The target is the Stage 0 sporulation protein A homolog from Syntrophaceticus schinkii.

Target sequence: MRPLKIAAADDERGVLLLLKSILSKMDGIQLVGVSENAATAIELVKSQKPDLALLDIELPDMKGIELAEKLRLIKPDLYIDIHYRS

Starting nanobody, numbered sequentially along its chain: QVQLQESGGGLVQAGGSLRLSCAASGSPLSDLDMGWYRQAPGKQRELVAHSDTDGDTKYADSVKGRFTISRDNAKNTVYLQMNSLKPEDTAVYYCNAERRVSDSLMYEYWGQGTQVTVSS

Backbone model:
Amino acid sequence: MRPLKIAAADDERGVLLLLKSILSKMDGIQLVGVSENAATAIELVKSQKPDLALLDIELPDMKGIELAEKLRLIKPDLYIDIHYRS
Amino acid sequence: QVQLQESGGGLVQAGGSLRLSCAASGSPLSDLDMGWYRQAPGKQRELVAHSDTDGDTKYADSVKGRFTISRDNAKNTVYLQMNSLKPEDTAVYYCNAERRVSDSLMYEYWGQGTQVTVSS
């Protein structure tokens, strides 16, 4: 069975490091990259072709909802999860 | 794109040795942080050994003194030498690579895994 490929975008490196730690332990999942802004998240999706993108609601260059719309144009079958931070 | 291919797994008696190989393509090893992970049945995947681009290495406590990670830049290949093998080392072993593309972007790559079975 093919593992689920996950990409994450969040401007806080500490959050990304925590996600890497959690995801590295999970069955059926492979983290394929992390990005700290929307522009590089777009490049990440083009390059690594994830199944799921975990997006922070606020990124320095774009809101997560706007990024999600752009990513769906690039990869229409991408699942997207947008989340708030404290 | 970086691709990773593991090899060298198999069945071995307790106390024996194996060397795993991870051949990388699409990037020189000098750009990659490399790691070996393993997952035993019913257990979480765990880091076994790590080699960063500066040459620093790190090992899980359970394998220190028995396992050695090394690099061959000419073959673009990372090795895991496993000595004094124990039944609890039985697992699928995965090669992992991280490539930092910029301050804001890092890619991760995984091999398909190679089975190591240590019989008592």
């Amino acid at each position: 069975m093919r593992p689920l490929k996950i990409a994450a975008a969040d401007d806080e490196r500490g959050v990304l490091l925590l996600l890497k730690s959690i995801l590295s332990k999970m069955d059926g999942i492979q983290l394929v990259g992390v990005s700290e802004n929307a522009a590089t998240a777009i490049e990440l999706v083009k390059s690594q072709k994830p199944d799921l993108a975990l997006l922070d609601i606020e990124l320095p260059d774009m809101k997560g909802i706007e990024l999600a719309e752009k990513l769906r144009l690039i990869k229409p079958d991408l699942y997207i999860d947008i989340h708030y931070r404290s | 794109q970086v691709q990773l291919q593991e090899s060298g797994g198999g069945l071995v008696q307790a106390g024996g040795s194996l060397r795993l190989s991870c051949a990388a393509s699409g990037s020189p090893l000098s750009d990659l942080d490399m790691g070996w992970y393993r997952q035993a049945p019913g257990k979480q995947r765990e880091l076994v050994a790590h080699s960063d681009t500066d040459g620093d290495t790190k090992y899980a406590d359970s394998v220190k003194g028995r396992f050695t990670i090394s690099r061959d830049n000419a073959k673009n290949t990372v090795y895991l030498q496993m000595n004094s093998l124990k039944p609890e080392d039985t697992a699928v072993y995965y090669c992992n690579a991280e490539r930092r593309v910029s301050d804001s972007l890092m890619y991760e790559y995984w091999g398909q895994g190679t089975q190591v079975t240590v019989s008592s």

All structures and outcomes below are model predictions, and none has been checked by experiment.

The binder's R100, in its CDR3 loop, lies close to another positive charge, R13 on a target helix. What does R100W do?

Prediction: The replacement is computed to be unfavorable, and the starting design remains the current lead. W100 packs against target R13, and the pairing of like charges is gone. That apparent gain does not explain the result; perhaps the bulky ring carries a cost of its own in this loop.

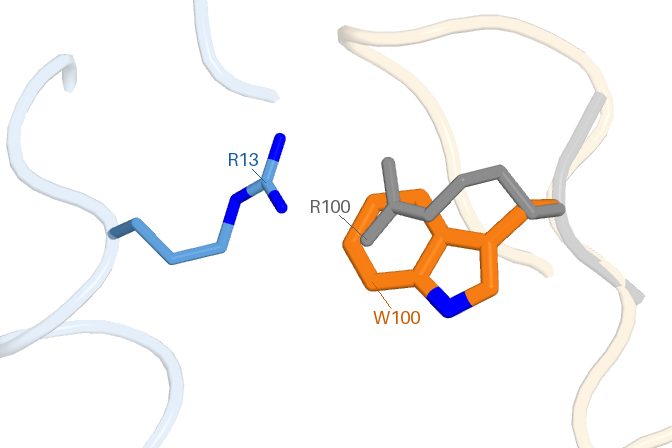
R100W beside target R13, with the old side chain in gray, the new one in orange and the target in blue. Here and below, any dashes link polar atoms that lie close in one sampled model; the discussion ignores those that don't recur across predictions.

Y107 in CDR3 rests against L44, S47 and Q48 of a target helix. How does the larger ring of Y107W fare?

Prediction: By the model, this variant is much less likely to bind, and Y107 stays. No reliable bound arrangement emerges, so there are no new contacts to read. The space along the helix may suit tyrosine's shape too closely to admit tryptophan.

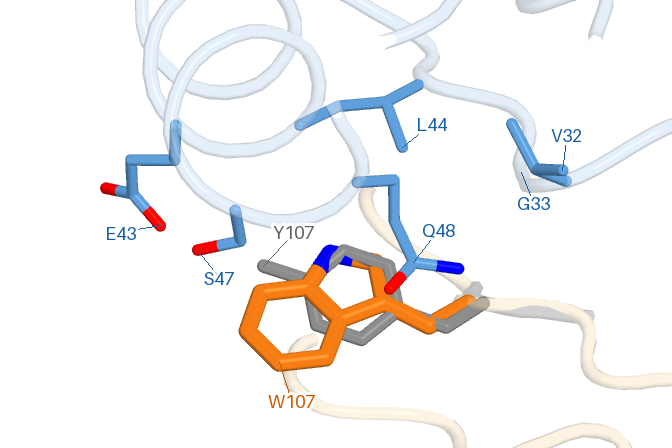
Y107W with target L44, S47, Q48 and neighboring residues.

Also in CDR3, L105 packs against target T40 and L44, and Y109 against target Q48. What follows from L105M+Y109W?

Prediction: The pair is computed to be strongly unfavorable and is dropped. M105 extends its contacts to target E43, W109 adds a hydrogen bond to target Q48, and binder R45 gains a backbone bond with target K25. However, binder S104 loses its backbone bond to target T40. Added contacts need not mean a better fit, and this variant alone cannot divide the blame.

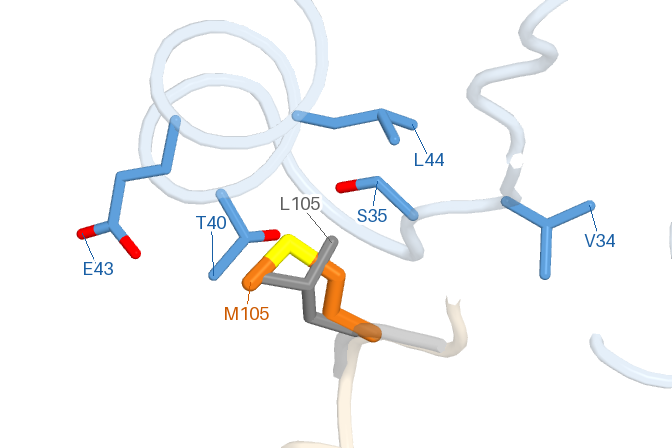
L105M near target T40, E43 and L44.

S104 in CDR3 hydrogen-bonds to target N37, while its backbone bonds to target E36 and T40. What happens when S104A removes the hydroxyl?

Prediction: The computed effect is neutral, so the current lead keeps serine. A104 retains only the backbone bond with target E36. Next door, binder D103 gains a salt bridge to target R13 but also approaches the negative E36. Either the hydroxyl matters little or these shifts offset its loss.

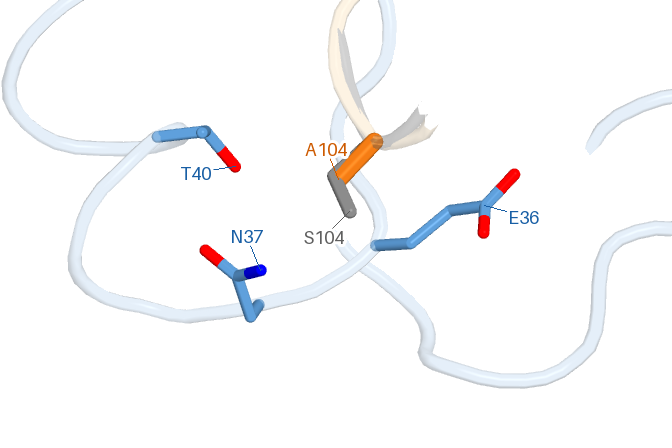
S104A with target E36, N37 and T40.

Binder L105 and Y107 both touch target L44, with L105 also reaching T40 and Y107 reaching S47 and Q48. What is the effect of L105F+Y107H?

Prediction: Binding becomes much less likely, by the model, and neither replacement is kept. The model cannot place the variant on the target with confidence. Phenylalanine adds rigid bulk, while histidine is smaller and more polar than tyrosine. Either could upset the packing around target L44.

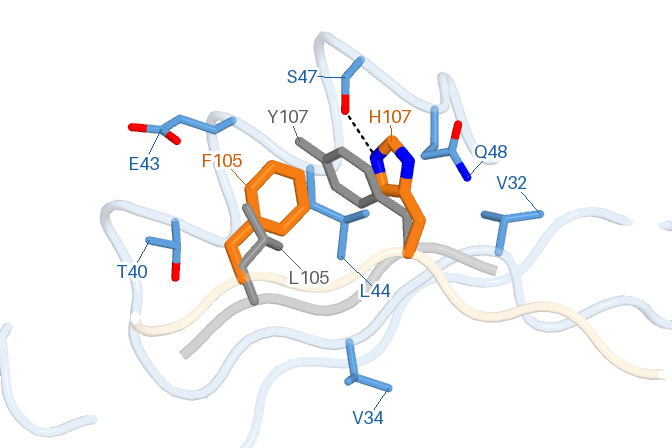
L105F+Y107H with target T40, L44, S47 and Q48.

The ring of binder Y109 lies against target Q48. How does Y109S, which keeps a hydroxyl but has no ring, compare?

Prediction: It is computed to be unfavorable, so tyrosine remains. S109 only grazes target Q48. Serine is probably too short to cover the glutamine side chain as a flat ring can.

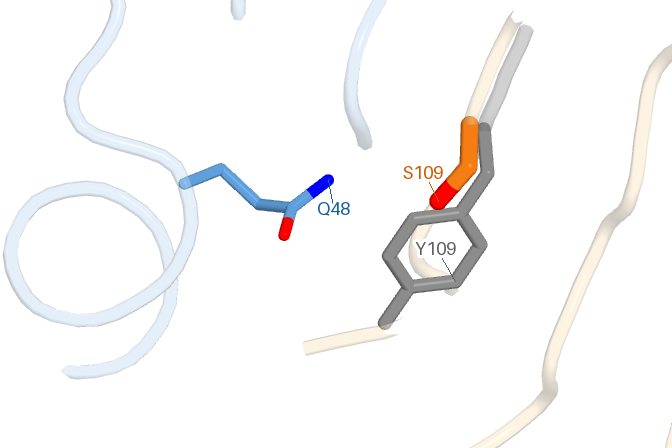
Y109S beside target Q48.

Binder S104 makes its hydrogen bonds with target E36, N37 and T40, where a loop leads into a helix. What does the extra methyl group of S104T bring?

Prediction: By the model, the variant is about as likely to bind as the current lead, which stands. T104 keeps the backbone bonds, packs against target E36, and trades the hydrogen bond to N37 for one to T40. Taken with the alanine result, this suggests that several small side chains serve here.

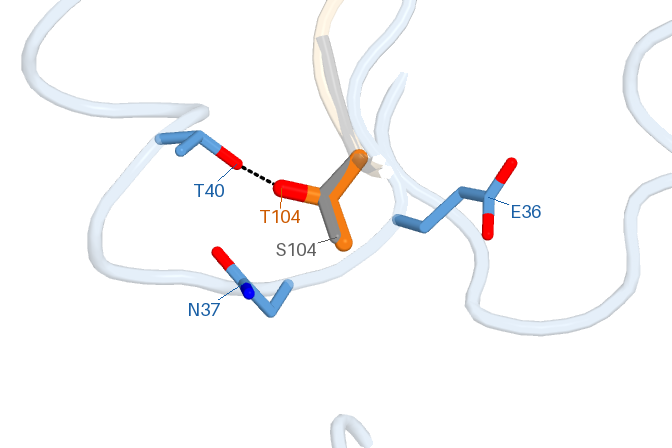
S104T among target E36, N37 and T40.

E98 in CDR3 forms a salt bridge with K20 on a target helix. What comes of E98Y?

Prediction: This replacement is computed to be highly unfavorable and is set aside. No dependable model of the complex results. Tyrosine cannot supply the negative charge that complements target K20, and its ring may also crowd the site, so either loss of charge or added bulk could be responsible.

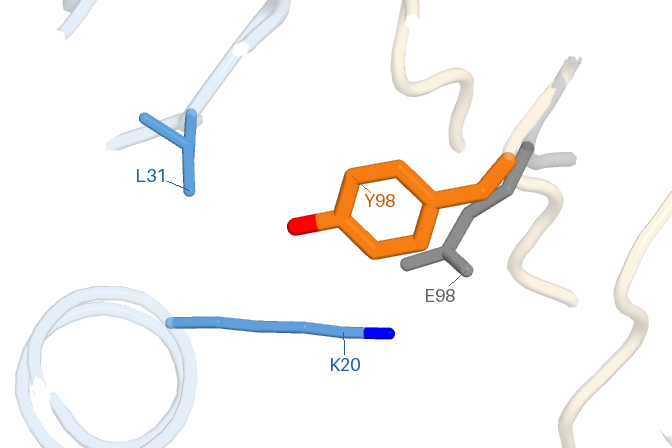
E98Y with target K20 and L31.

Binder R100 sits near the like-charged target R13, and the backbone of D103, also in CDR3, hydrogen-bonds to that same residue. How does R100I+D103F turn out?

Prediction: The variant is far less likely to bind, by the model, and the current lead is unchanged. I100 makes no lasting contact with the target, while F103 preserves the backbone bond. The contacts offer little explanation. Losing an acid near target R13, or exposing hydrophobic side chains to water, might be costly, but the replacements are not tested separately.

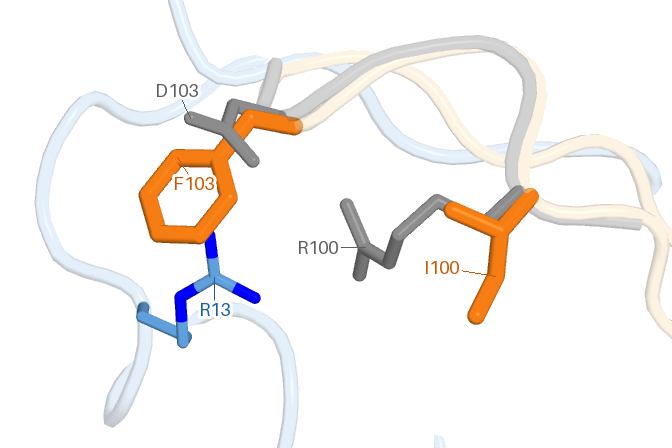
R100I+D103F near target R13.

Binder L105 packs against target T40 and L44. Its neighbor M106 touches target K20 and V34, and pairs backbone to backbone with V34 in a target strand. What does L105Y+M106N do?

Prediction: Together they are computed to be very unfavorable, and both are discarded. The binder's position on the target becomes uncertain. A bulky ring at 105 could crowd the helix, and a polar amide at 106 is a poor chemical match for valine. Either might account for the result.

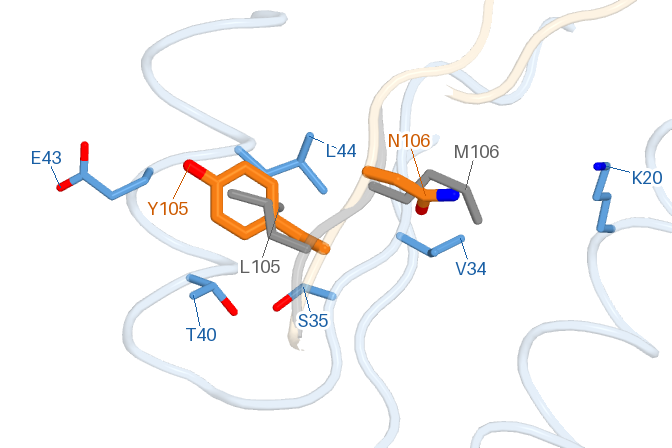
L105Y+M106N with target K20, V34, T40 and L44.

R99 belongs to CDR3 but has no consistent contact with the target. What is the effect of R99L?

Prediction: R99L is computed to be favorable, and this variant becomes the current lead. L99 does not engage the target either, but binder Y109 gains a hydrogen bond to target Q48. The benefit is presumably indirect: leucine may help the loop settle into its bound shape, or removing a positive charge may help near target R13 and K20.

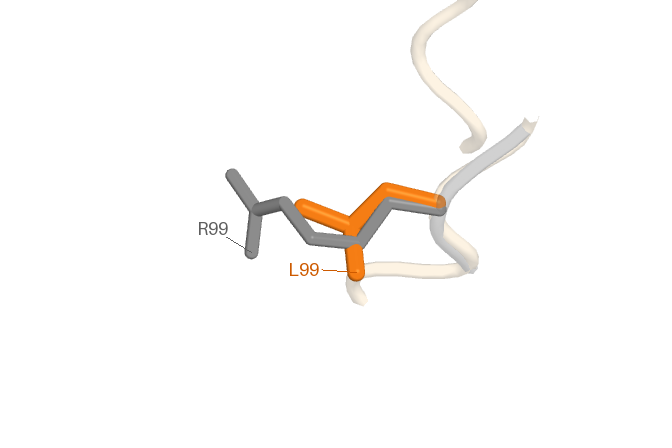
R99L, with no target residue near enough to be drawn.

In the current lead, which now carries L99, binder Y107 still lies against target L44, S47 and Q48. How does the nonaromatic Y107L fare?

Prediction: The model makes this variant less likely to bind, so Y107 is retained. L107 touches only target Q48. Binder R45 gains a hydrogen bond to the backbone of target S24, but binder Y109 loses its bond to Q48. Since tryptophan also fared poorly, the site seems to favor tyrosine's particular shape and reach over hydrophobicity alone.

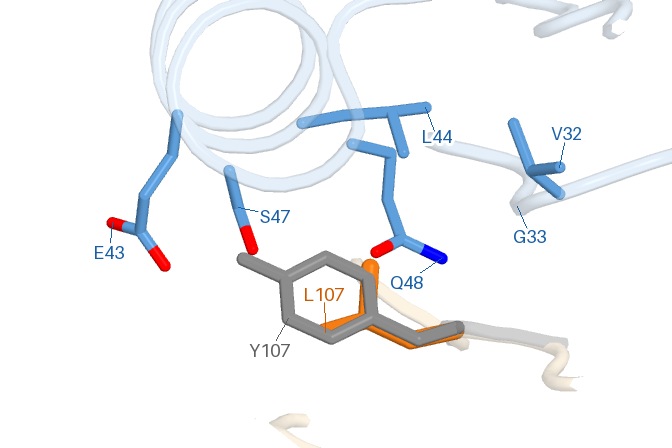
Y107L with target L44, S47, Q48 and their surroundings.

E108 in CDR3 forms a salt bridge with target K20, packs against L31 and V32, and bonds through its backbone to V32 and Q48. Binder Y109 both packs against and hydrogen-bonds to target Q48. What follows from E108D+Y109L?

Prediction: The combination is computed to be unfavorable and is not carried forward. The shorter D108 loses the salt bridge but keeps the other contacts, while L109 hardly reaches target Q48. The lost packing at 109 echoes Y109S and could be enough to explain the decline, though aspartate may contribute.

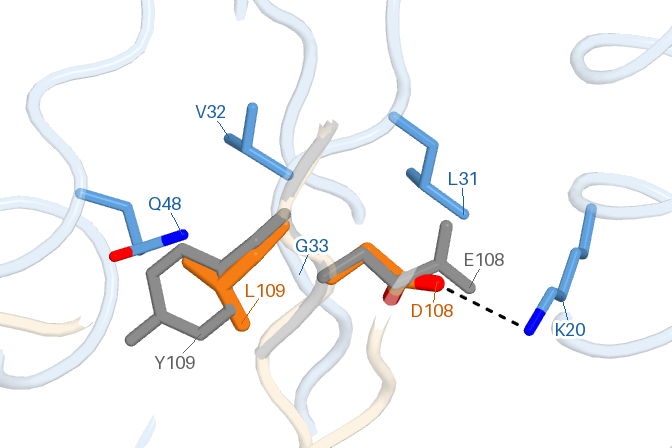
E108D+Y109L with target K20, L31, V32 and Q48.

Binder R100 is near target R13, and binder E108 pairs its charge with target K20 while lying over L31 and V32. What happens when R100T+E108N removes both charges?

Prediction: The computed outcome is essentially unchanged, and the current lead stays. T100 has no persistent target contact. N108 keeps the backbone bonds and the packing against target V32, but loses K20 and L31. In the framework, binder Q39 now touches target D27 without hydrogen-bonding to it. The salt bridge from 108 looks dispensable in this setting, although relief of repulsion at 100 could mask its loss.

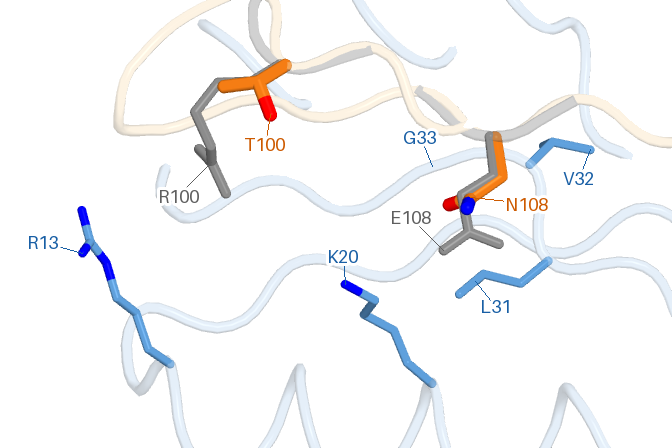
R100T+E108N with target R13, K20, L31 and V32.

S30 lies in the binder's CDR1 loop and makes no stable contact with the target. What does S30T do?

Prediction: By the model, binding is neither more nor less likely, and serine is kept. T30 also stays clear of the target. A conservative replacement outside the contact surface probably has little to act on.

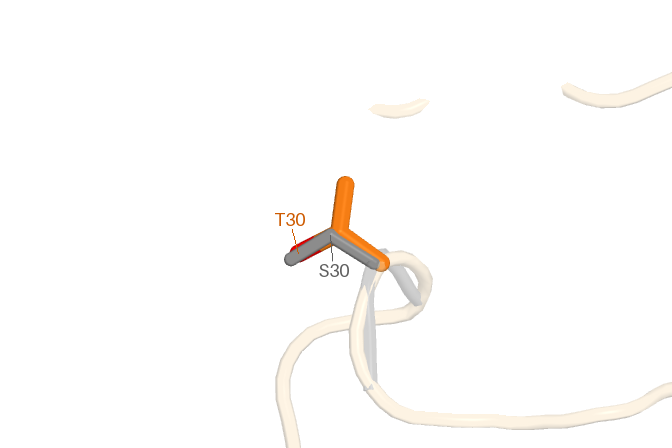
S30T, with no target residue within drawing range.

Binder L105 packs against T40 and L44 on the target helix. How does L105M behave on its own?

Prediction: Alone, it is computed to be unfavorable, so leucine stays. M105 keeps those contacts and adds target S35 and E43, but binder S104 again loses its backbone bond to target T40. The longer, more flexible methionine may nudge the loop out of position, whereas compact, branched leucine fits without disturbing its neighbor.

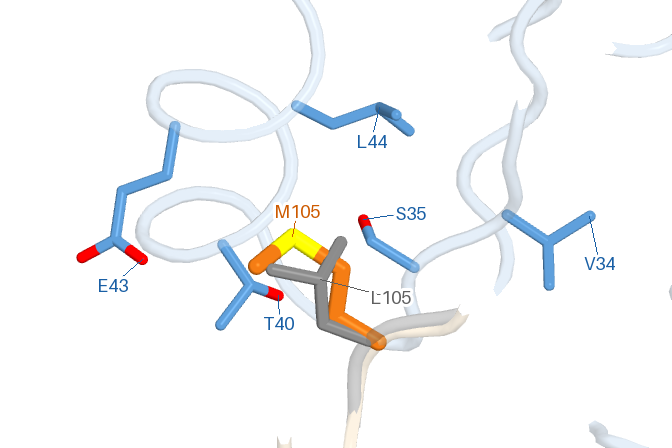
L105M with target S35, T40, E43 and L44.

S102 in CDR3 just brushes target T40, against which binder L105 packs, along with L44. What comes of S102L+L105F?

Prediction: This variant is much less likely to bind, by the model, and is not adopted. It yields no trustworthy bound structure. Every variant with an aromatic ring at 105 has behaved this way, which suggests limited room there. Each also carried a second replacement, however, so the ring is not proven to be the cause.

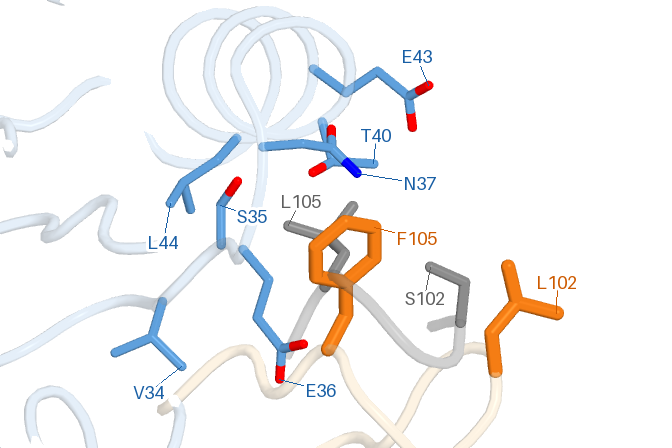
S102L+L105F overlaid on the current lead's pose, near target T40 and L44.

In the current lead, binder M106 packs against target V34 and pairs with its backbone. Binder E108 forms a salt bridge with target K20, touches L31 and V32, and bonds through its backbone to V32 and Q48. What is the effect of M106L+E108I?

Prediction: The pair is computed to be favorable and gives a new current lead. L106 preserves the contacts with target V34. I108 gives up the salt bridge but keeps the backbone bonds and packs against target K20, L31, V32 and G33. Binder R45 also gains a hydrogen bond to the backbone of target S24. Isoleucine favors an extended backbone and may suit this nonpolar patch, including the hydrocarbon stem of K20, but neither replacement can be credited alone.

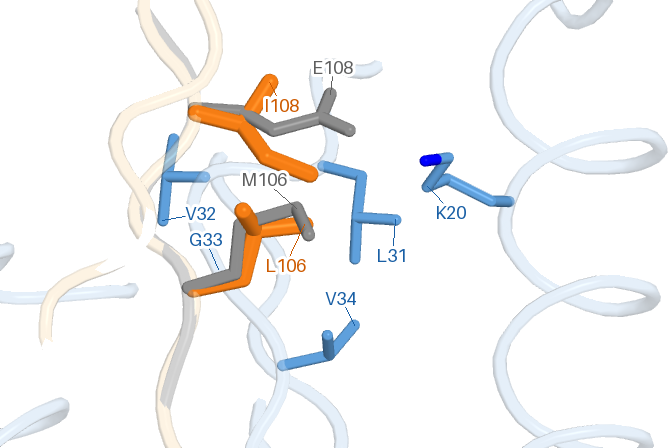
M106L+E108I with target K20, L31, V32, G33 and V34.

The best design overall carries R99L+M106L+E108I. By the model, it is much more likely to bind than the starting nanobody, and its interface is predicted with confidence.

Final sequence: QVQLQESGGGLVQAGGSLRLSCAASGSPLSDLDMGWYRQAPGKQRELVAHSDTDGDTKYADSVKGRFTISRDNAKNTVYLQMNSLKPEDTAVYYCNAELRVSDSLLYIYWGQGTQVTVSS

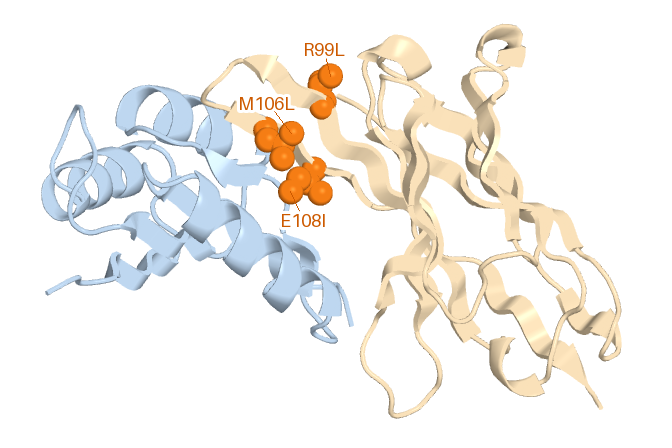
The final complex, with the target in pale blue, the binder in pale orange and the side chains that differ from the start as orange spheres.

For this target, the predictions favor a CDR3 that runs along the target's L31 to E36 stretch, held by backbone hydrogen bonds from binder positions 104, 106 and 108. A small side chain suffices at 104, while branched hydrophobic residues at 106 and 108 are favored as a pair. Against the target helix bearing T40, L44, S47 and Q48, the preferred binder residues are leucine at 105 and tyrosine at 107 and 109. Binder E98 is worth keeping opposite target K20, and leucine is favored over arginine at 99 despite making no direct contact. The binder's Q1, Y37, Q44, R45 and W110 supply framework contacts, though their side-chain preferences are untested.

The predictions argue against tyrosine at 98, tryptophan at 100, methionine at 105, tryptophan or leucine at 107, and serine at 109. Aromatic rings at 105 and the R100I+D103F pair also look risky. Overall, they favor side chains that fit closely and preserve the loop's backbone bonds over those that simply touch more of the target.